Scientist: How does a small protein grip a surface where greasy aromatic rings lie among charged side chains? Burying the rings is favorable, but burying a charge without a partner is costly. That is the problem at this site on a bacterial DUF192 domain-containing protein.

The target sequence is: MNEALKSARLYNKDGECLLSKVEIADTFRARFRGLLGRTRIEKDYGLLLVPCESIHMFFMKFAIDVFFLKERNGSYEIASTARNVKPWRMALAPRGTDAVLETAPGAMSAARSGDIITIS

The starting design, a 72-residue minibinder, is: HNYTLKEVANIFVRIANEMGIDYSNLEKISLKEKYDAAIKLAEWFLSQGDNQEAKEAAKIFLEVAEEIKKEQ

In silico complex, binder last:
């Protein structure tokens, strides 16, 4: 209950808020815990795993969209995406991935590789 | 020794193989197999001696096992 993650918002390059709550998982426990124990997440929610270059869906209960990020001068570039990753699957990041963002399926449906986002 | 998420995933795959679980069909695993895998993972991490990250991983896998037990 009292173990809270830092939170932020996610904005596109034009300053539009795409995700109103992004929790930051920057410890081993938080990154490993991830979304375990949850049955869903909201469309405006994201979990940022940093540093991170891979994910697993073992013991997860729902599918997610995954965005592999490269750090760029205080922002992130979306290097690649894996959409609708189902429980009990794995996703491997491109070389040089600095962080991973996890969202509900379709939450960032317009996002594409090459897009710049800011999490603040 | 610090663990990465990739190392944890590799340990999981090894445990699943030792249990005879067909990794290509992991999404079809029974609740009992999921429970047993979570317990074996917790046991593996508890066997790693005085390592704080291993203790944290073991605790998380024990919590997962209890959640699966409640899904019965």
């Amino acid at each position: 209950m009292n173990e809270a993650l830092k939170s932020a918002r996610l904005y596109n390059k034009d300053g539009e808020c795409l995700l109103s709550k992004v929790e930051i998982a920057d410890t081993f426990r938080a990154r490993f815990r991830g979304l375990l124990g949850r049955t869903r997440i909201e469309k405006d929610y994201g979990l940022l795993l940093v540093p991170c270059e891979s994910i697993h869906m073992f013991f997860m209960k729902f599918a997610i969209d995954v965005f592999f990020l490269k750090e760029r001068n205080g922002s992130y570039e979306i290097a690649s995406t894996a959409r609708n990753v189902k429980p009990w699957r794995m996703a491997l990041a491109p070389r040089g991935t600095d962080a991973v963002l996890e969202t509900a399926p379709g939450a960032m449906s317009a996002a594409r590789s090459g897009d710049i986002i800011t999490i603040s | 020794h610090n663990y990465t998420l990739k190392e944890v995933a590799n340990i999981f795959v090894r445990i699943a193989n030792e249990m005879g679980i067909d990794y290509s069909n992991l999404e079809k695993i029974s609740l009992k197999e999921k429970y047993d895998a979570a317990i074996k993972l917790a046991e593996w991490f508890l066997s790693q001696g005085d390592n704080q990250e291993a203790k944290e991983a073991a605790k998380i896998f024990l919590e997962v096992a209890e959640e699966i037990k409640k899904e019965q």

Colleague: The binder sets three helices and their adjoining loops against a helical stretch and several loops of the target. Every structure here, and every gain, loss or tie, is a computed estimate rather than a measurement.

Scientist: The first candidate combines Leu5Met in helix 1 with Lys59Glu in helix 3. Leu5 touches target Arg31 and Phe32, while Lys59 has no lasting contact. What happens?

Colleague: It is expected to be a stronger binder and becomes the working design. Met5 keeps those partners and adds target Phe28 and Cys52, while binder Glu59 and Glu63 form salt bridges to target Arg29. Methionine's flexible reach and the better charge match may both help, but their effects can't be separated.

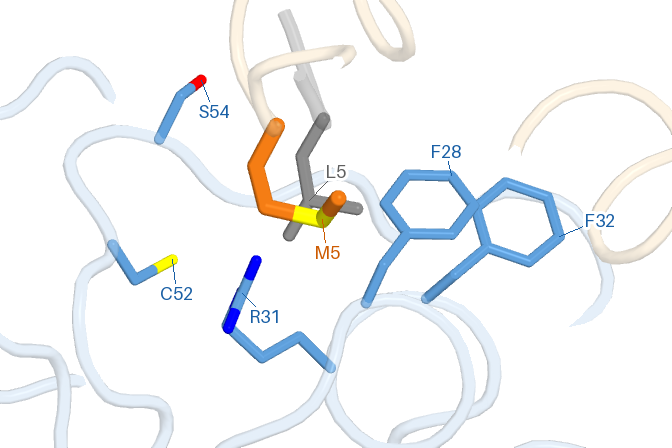
Leu5Met near target Phe28, Arg31, Phe32 and Cys52, with the old side chain gray, the new one orange and target residues blue. Only one of the repeated predictions is pictured each time, with dashes for its possible hydrogen bonds; only those that persist from model to model count as bonds in the text.

Scientist: What about Val13Lys in helix 1, where valine rests against target Phe58 and Met90?

Colleague: Predicted binding is about the same, so Val13 stays. Lysine finds no steady partner, though binder Lys6 gains a backbone hydrogen bond to target Ser54. The valine's packing may contribute little.

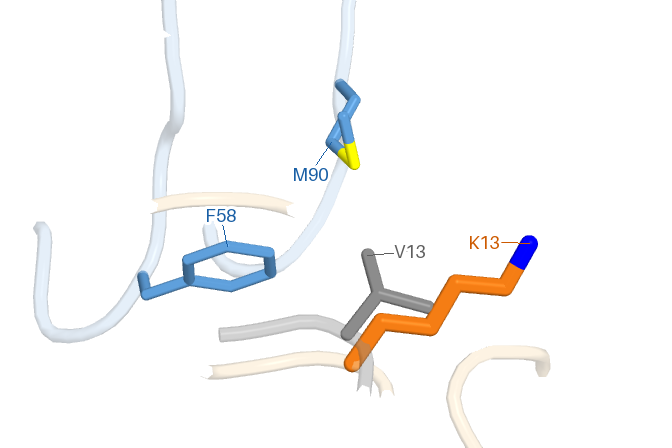
Val13Lys beside target Phe58 and Met90.

Scientist: Take Phe12Val with Glu53Val. In helix 1, Phe12 meets target His56, Phe58 and Phe59; in helix 3, binder Glu53 lies against target Phe28.

Colleague: A weaker binder is expected, and neither change is kept. Val53 still touches target Phe28, but Val12 reaches only Phe58. Binder Tyr3 and Ala57 also lose Phe28, and Met5 loses Cys52. Removing the large ring probably leaves a hollow, although that change isn't tested alone.

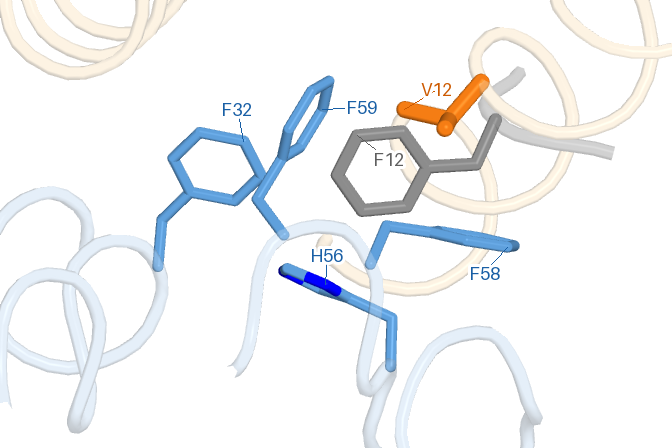
Phe12Val among target Phe32, His56, Phe58 and Phe59.

Scientist: And Met5Tyr? The methionine touches target Phe28, Arg31, Phe32 and Cys52.

Colleague: This candidate is expected to be a weaker binder, so Met5 remains. Tyrosine lies against target Ser54, Ile55 and His56 instead, and binder Val8 loses Phe28. The rigid ring apparently can't settle where the flexible chain does.

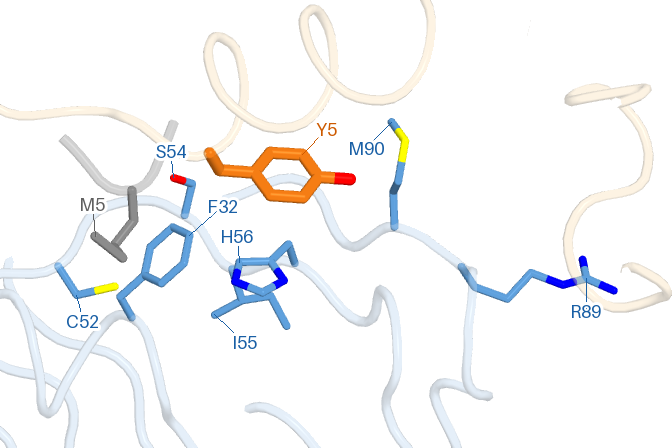
Met5Tyr with target Phe32, Cys52, Ser54, Ile55 and His56.

Scientist: Glu56Arg reverses a charge in helix 3, where the glutamate leans on target Phe28. How does it fare?

Colleague: It is predicted to bind more weakly and is set aside. No reliable pose emerges, so the new contacts are unknown. In the starting design Glu56 pairs with target Arg29, which suggests that an arginine here would meet repulsion.

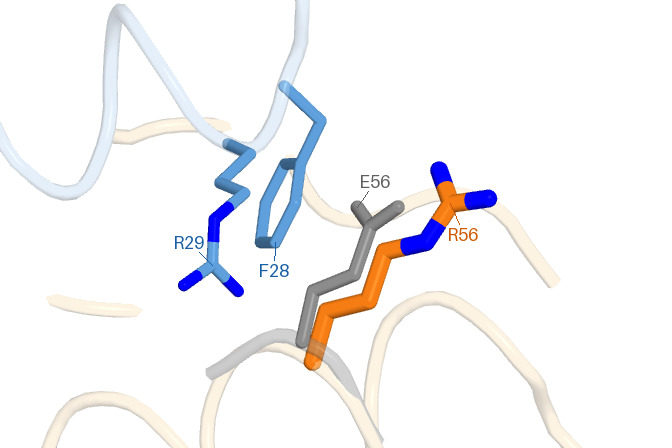
Glu56Arg near target Phe28 and Arg29.

Scientist: Suppose Glu56Arg comes with Lys6Glu in helix 1. Lys6 touches target Glu53.

Colleague: Then a far weaker binder is expected, and both changes are dropped. Again the binder can't be placed with confidence. The decline exceeds that of Glu56Arg alone, so Lys6Glu seems to add a penalty, plausibly by putting an acid beside the target's glutamate.

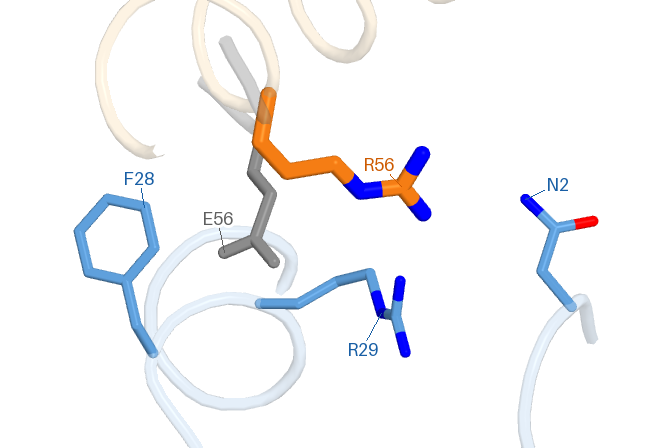
Glu56Arg in the paired candidate, near target Asn2, Phe28 and Arg29.

Scientist: In helix 2, Ala37 touches target Phe59. What does Ala37Phe do?

Colleague: It gives what is expected to be a stronger binder, the new working design. The ring spans target Phe58, Phe59 and Trp88, probably filling space that a methyl group leaves empty. Elsewhere, binder Phe45 gains target Phe32, while Ile60 and Glu63 let go of target Arg29.

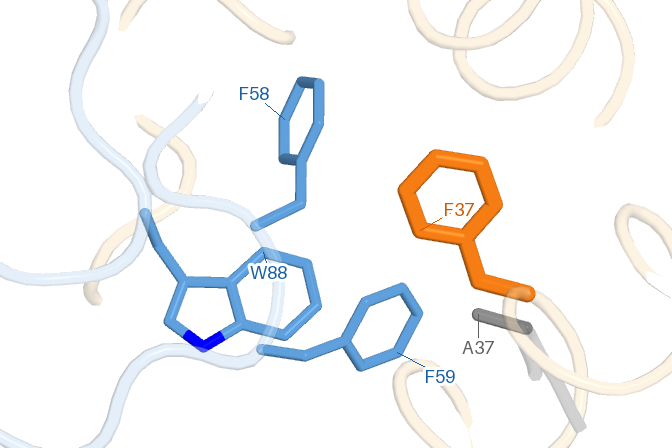
Ala37Phe beside target Phe58, Phe59 and Trp88.

Scientist: How about Leu26Pro, in the loop between helices 1 and 2? The leucine sits against target Trp88.

Colleague: Stronger binding is predicted, and the change is carried forward. Proline keeps Trp88 and adds target Arg89, to which binder Tyr23 gains a backbone hydrogen bond. Proline restricts the backbone, so it may hold the loop in a shape that suits this edge of the site.

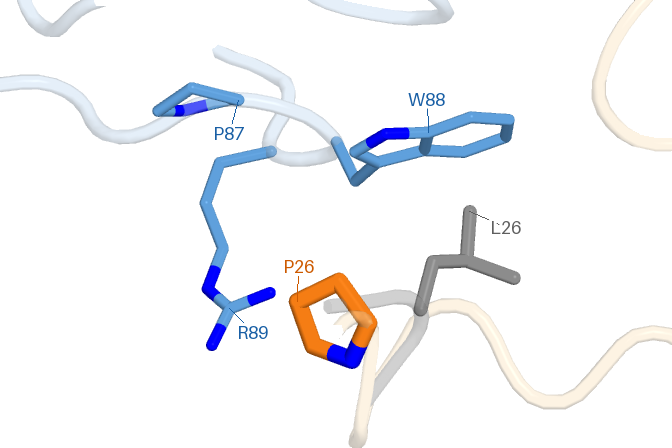
Leu26Pro near target Pro87, Trp88 and Arg89, with the old binder laid onto the new pose.

Scientist: Phe61Leu and Ile68Val come together in helix 3. Phe61 contacts target Phe32 and Phe59, and Ile68 also touches that Phe59.

Colleague: This pair is expected to make a far stronger binder, and both join the working design. Leu61 keeps only Phe32, and Val68 has no persistent contact. However, binder Phe12 gains target Phe59, and Glu56 gains target Arg29. Trimming may relieve crowding and let neighbors settle, though neither change can be credited alone.

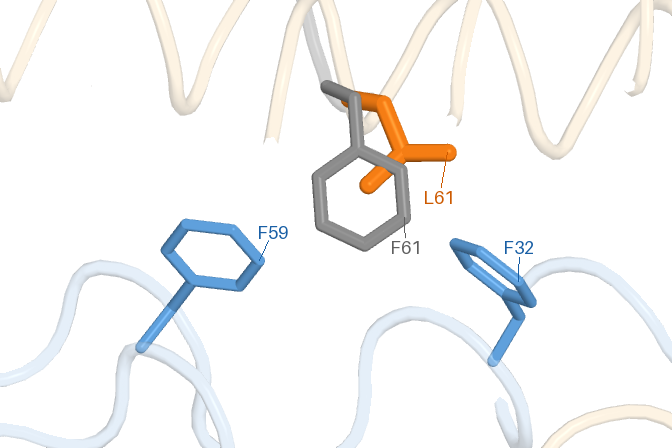
Phe61Leu with target Phe32 and Phe59.

Scientist: What of Ala38Trp in helix 2? That alanine touches target Phe59.

Colleague: The prediction is a far weaker binder, so Ala38 stays. Tryptophan reaches target Phe58 and Phe59, and binder Val64 gains Leu36. But binder Phe37 and Leu41 lose Phe59, and Glu67 loses its salt bridge to target Lys61. The bulky ring seems to displace neighbors that already fit.

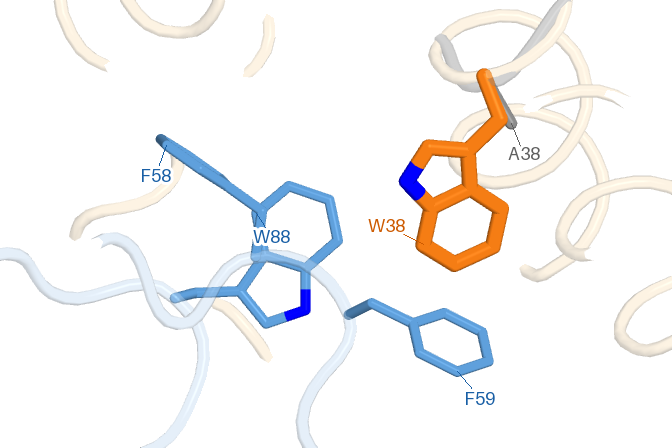
Ala38Trp beside target Phe58, Phe59 and Trp88.

Scientist: Val13Phe puts a ring where valine meets target Phe58 and Met90. What follows?

Colleague: Binding is expected to stay about level, and the valine is retained. The ring has the same partners, while binder Lys6 stops packing against target Ser54. Together with the lysine variant, this suggests a tolerant position.

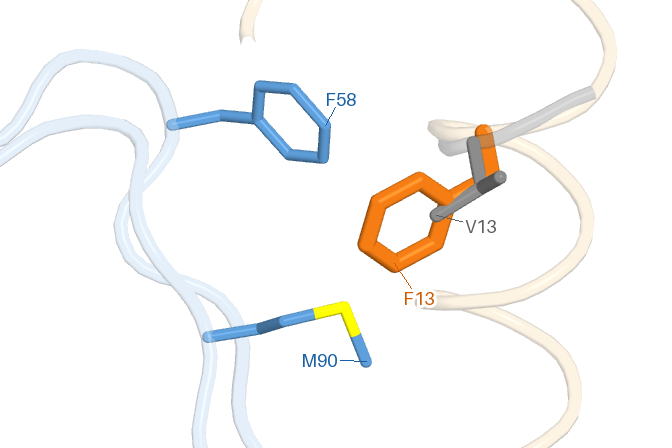
Val13Phe next to target Phe58 and Met90.

Scientist: Consider Lys6Arg with Glu63Met. Lys6 touches target Glu53 and Ser54, with a backbone hydrogen bond to the former. Glu63, in helix 3, forms a salt bridge with target Arg33.

Colleague: The candidate is expected to be a comparable binder and isn't adopted. Arg6 keeps those contacts and adds a hydrogen bond to the backbone of target Glu53. Met63 lies along Arg33 without pairing charges, and binder Glu67 loses its bridge to Lys61. Gains and losses may cancel.

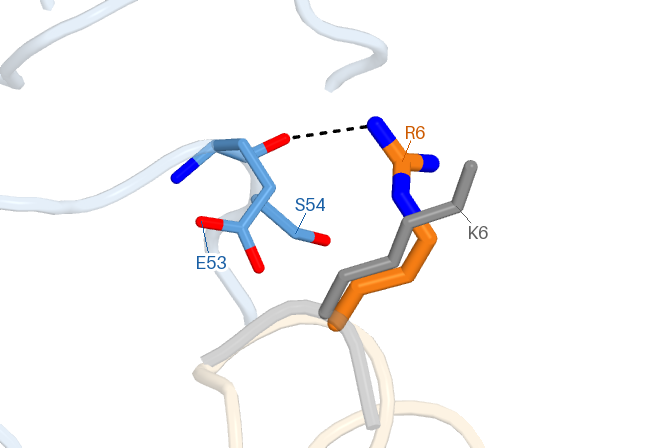
Lys6Arg beside target Glu53 and Ser54.

Scientist: And Glu53Gln with Glu67Asp, both in helix 3? Binder Glu53 touches target Phe28, and Glu67 pairs with target Lys61.

Colleague: No appreciable difference is predicted, so the working design stands. Gln53 still meets Phe28, and Asp67 keeps the salt bridge. The first contact probably needs no charge, and the second seems to accept a shorter acid.

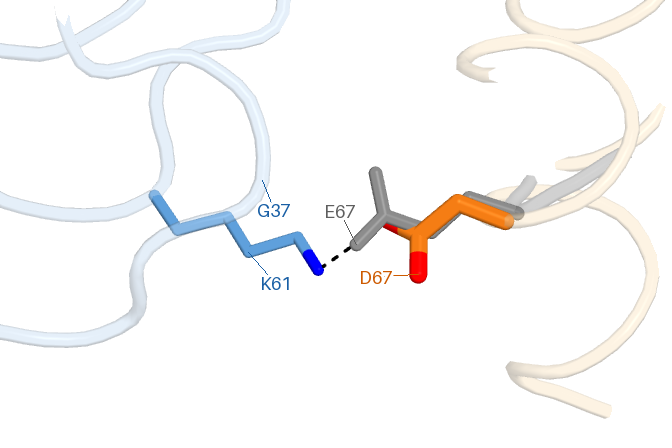
Glu67Asp near target Gly37 and Lys61.

Scientist: Lys34 in helix 2 lies against target Trp88. What happens with Lys34Arg?

Colleague: It is expected to bind about equally well, and Lys34 stays. Arginine rests on the same ring, presumably because either long, positively charged side chain can lie along an aromatic surface.

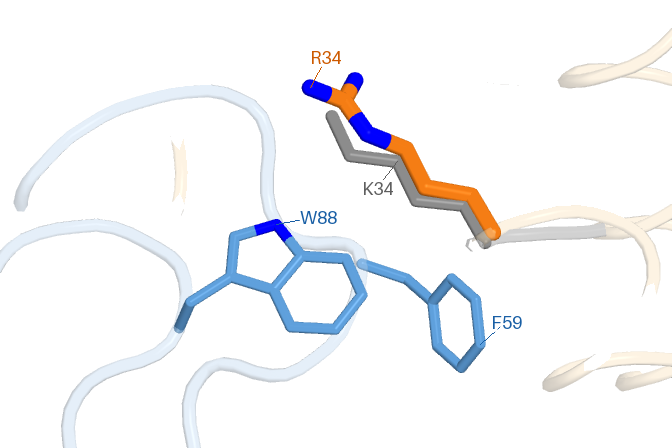
Lys34Arg with target Phe59 and Trp88.

Scientist: Now Met5Trp with Glu63Trp. Met5 touches target Phe28, Arg31 and Cys52 and makes a backbone hydrogen bond to target Glu53. Binder Glu63 pairs with target Arg33.

Colleague: That is expected to be a far weaker binder, and neither change survives. Trp5 keeps Arg31 and Cys52 and adds target Phe32, His56 and Ser54, hydrogen bonding to the serine's backbone, but loses Phe28 and Glu53. Trp63 covers target Arg33, Leu36 and Gly37 without a salt bridge. Binder Thr4, Lys6 and Glu67 lose contacts too. Either ring, or both, may disturb the surrounding polar pairings.

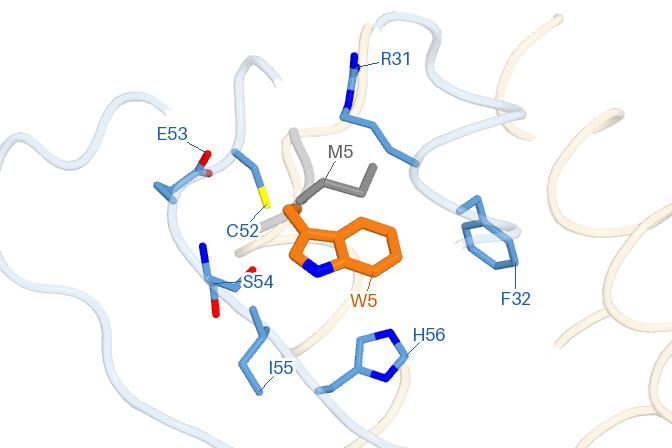
Met5Trp among target Arg31, Phe32, Cys52, Ser54 and His56.

Scientist: Near the end of helix 3, Glu71 forms a salt bridge with target Lys61. What about Glu71Asp?

Colleague: Predicted binding is essentially unchanged, and Glu71 is kept. The shorter aspartate only grazes Lys61. This bridge may be dispensable, perhaps because binder Glu67 serves the same lysine.

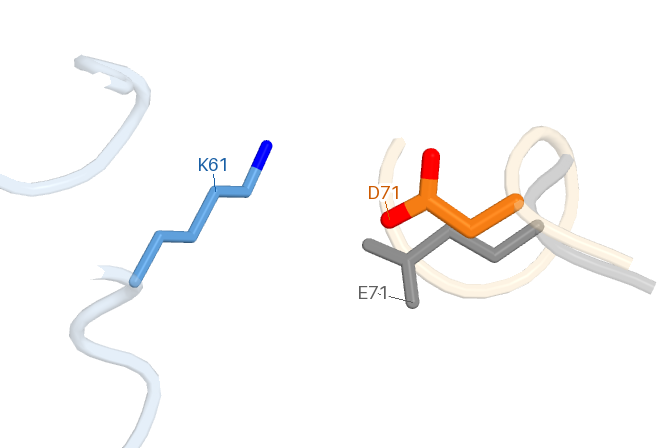
Glu71Asp beside target Lys61.

Scientist: How do Ile60Met and Leu61Trp fare in helix 3? Ile60 touches target Phe32 and Arg33, and Leu61 touches Phe32.

Colleague: A far weaker binder is expected, so both are left out. Met60 trades Arg33 for target Arg29. Trp61 keeps Phe32 and, like binder Val68, reaches target Phe59, but binder Phe12 and Leu41 lose that ring and Glu56 loses Arg29. This roughly reverses the contact shifts seen with Phe61Leu and Ile68Val, suggesting crowding at position 61, though Met60 may share the blame.

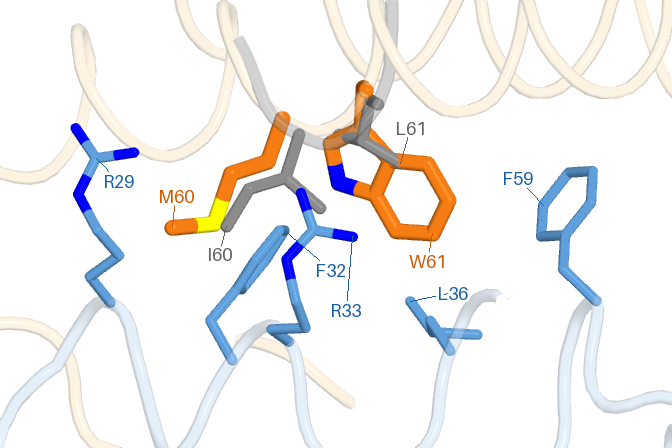
Ile60Met and Leu61Trp near target Arg29, Phe32, Arg33 and Phe59.

Scientist: Which design comes out best overall?

Colleague: The one carrying Leu5Met, Leu26Pro, Ala37Phe, Lys59Glu, Phe61Leu and Ile68Val. It is expected to be a far stronger binder than the start, and its interface is predicted with confidence.

Its sequence is: HNYTMKEVANIFVRIANEMGIDYSNPEKISLKEKYDFAIKLAEWFLSQGDNQEAKEAAEILLEVAEEVKKEQ

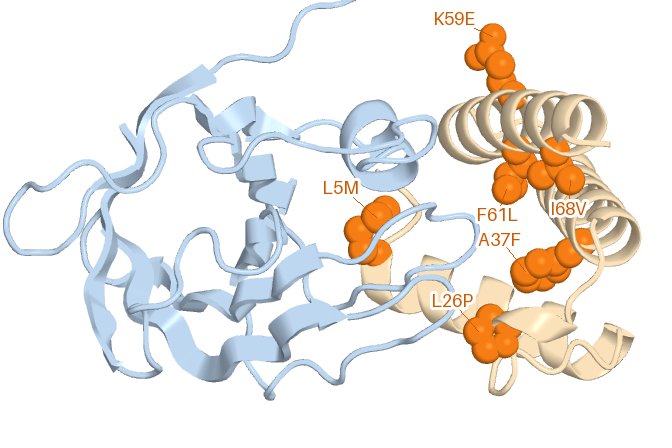
The whole final complex, with the target pale blue, the binder pale orange and side chains that differ from the start as orange spheres.

Scientist: So what does this target want from a binder?

Colleague: The predictions favor closely fitted hydrophobic cover for its aromatic rings. Phenylalanines at binder positions 12 and 37 meet target Phe58 and Phe59, flexible Met5 reaches target Phe28 and Cys52, and Pro26 sits against target Trp88 and Arg89. Beside these, they favor modest side chains: alanine at 38 and, judged as a pair, leucine at 61 with valine at 68.

Around that core, they favor complementary charges, with acids at binder positions 56 and 59 near target Arg29, and lysine or arginine at 6 near target Glu53. Binder positions 13, 34, 53, 67 and 71 tolerate at least conservative changes. The predictions argue against arginine at 56, an aromatic ring at 5 and tryptophan at 38. On the less direct evidence of paired changes, they also argue against an acid at 6, a small side chain at 12 and a bulky ring at 61.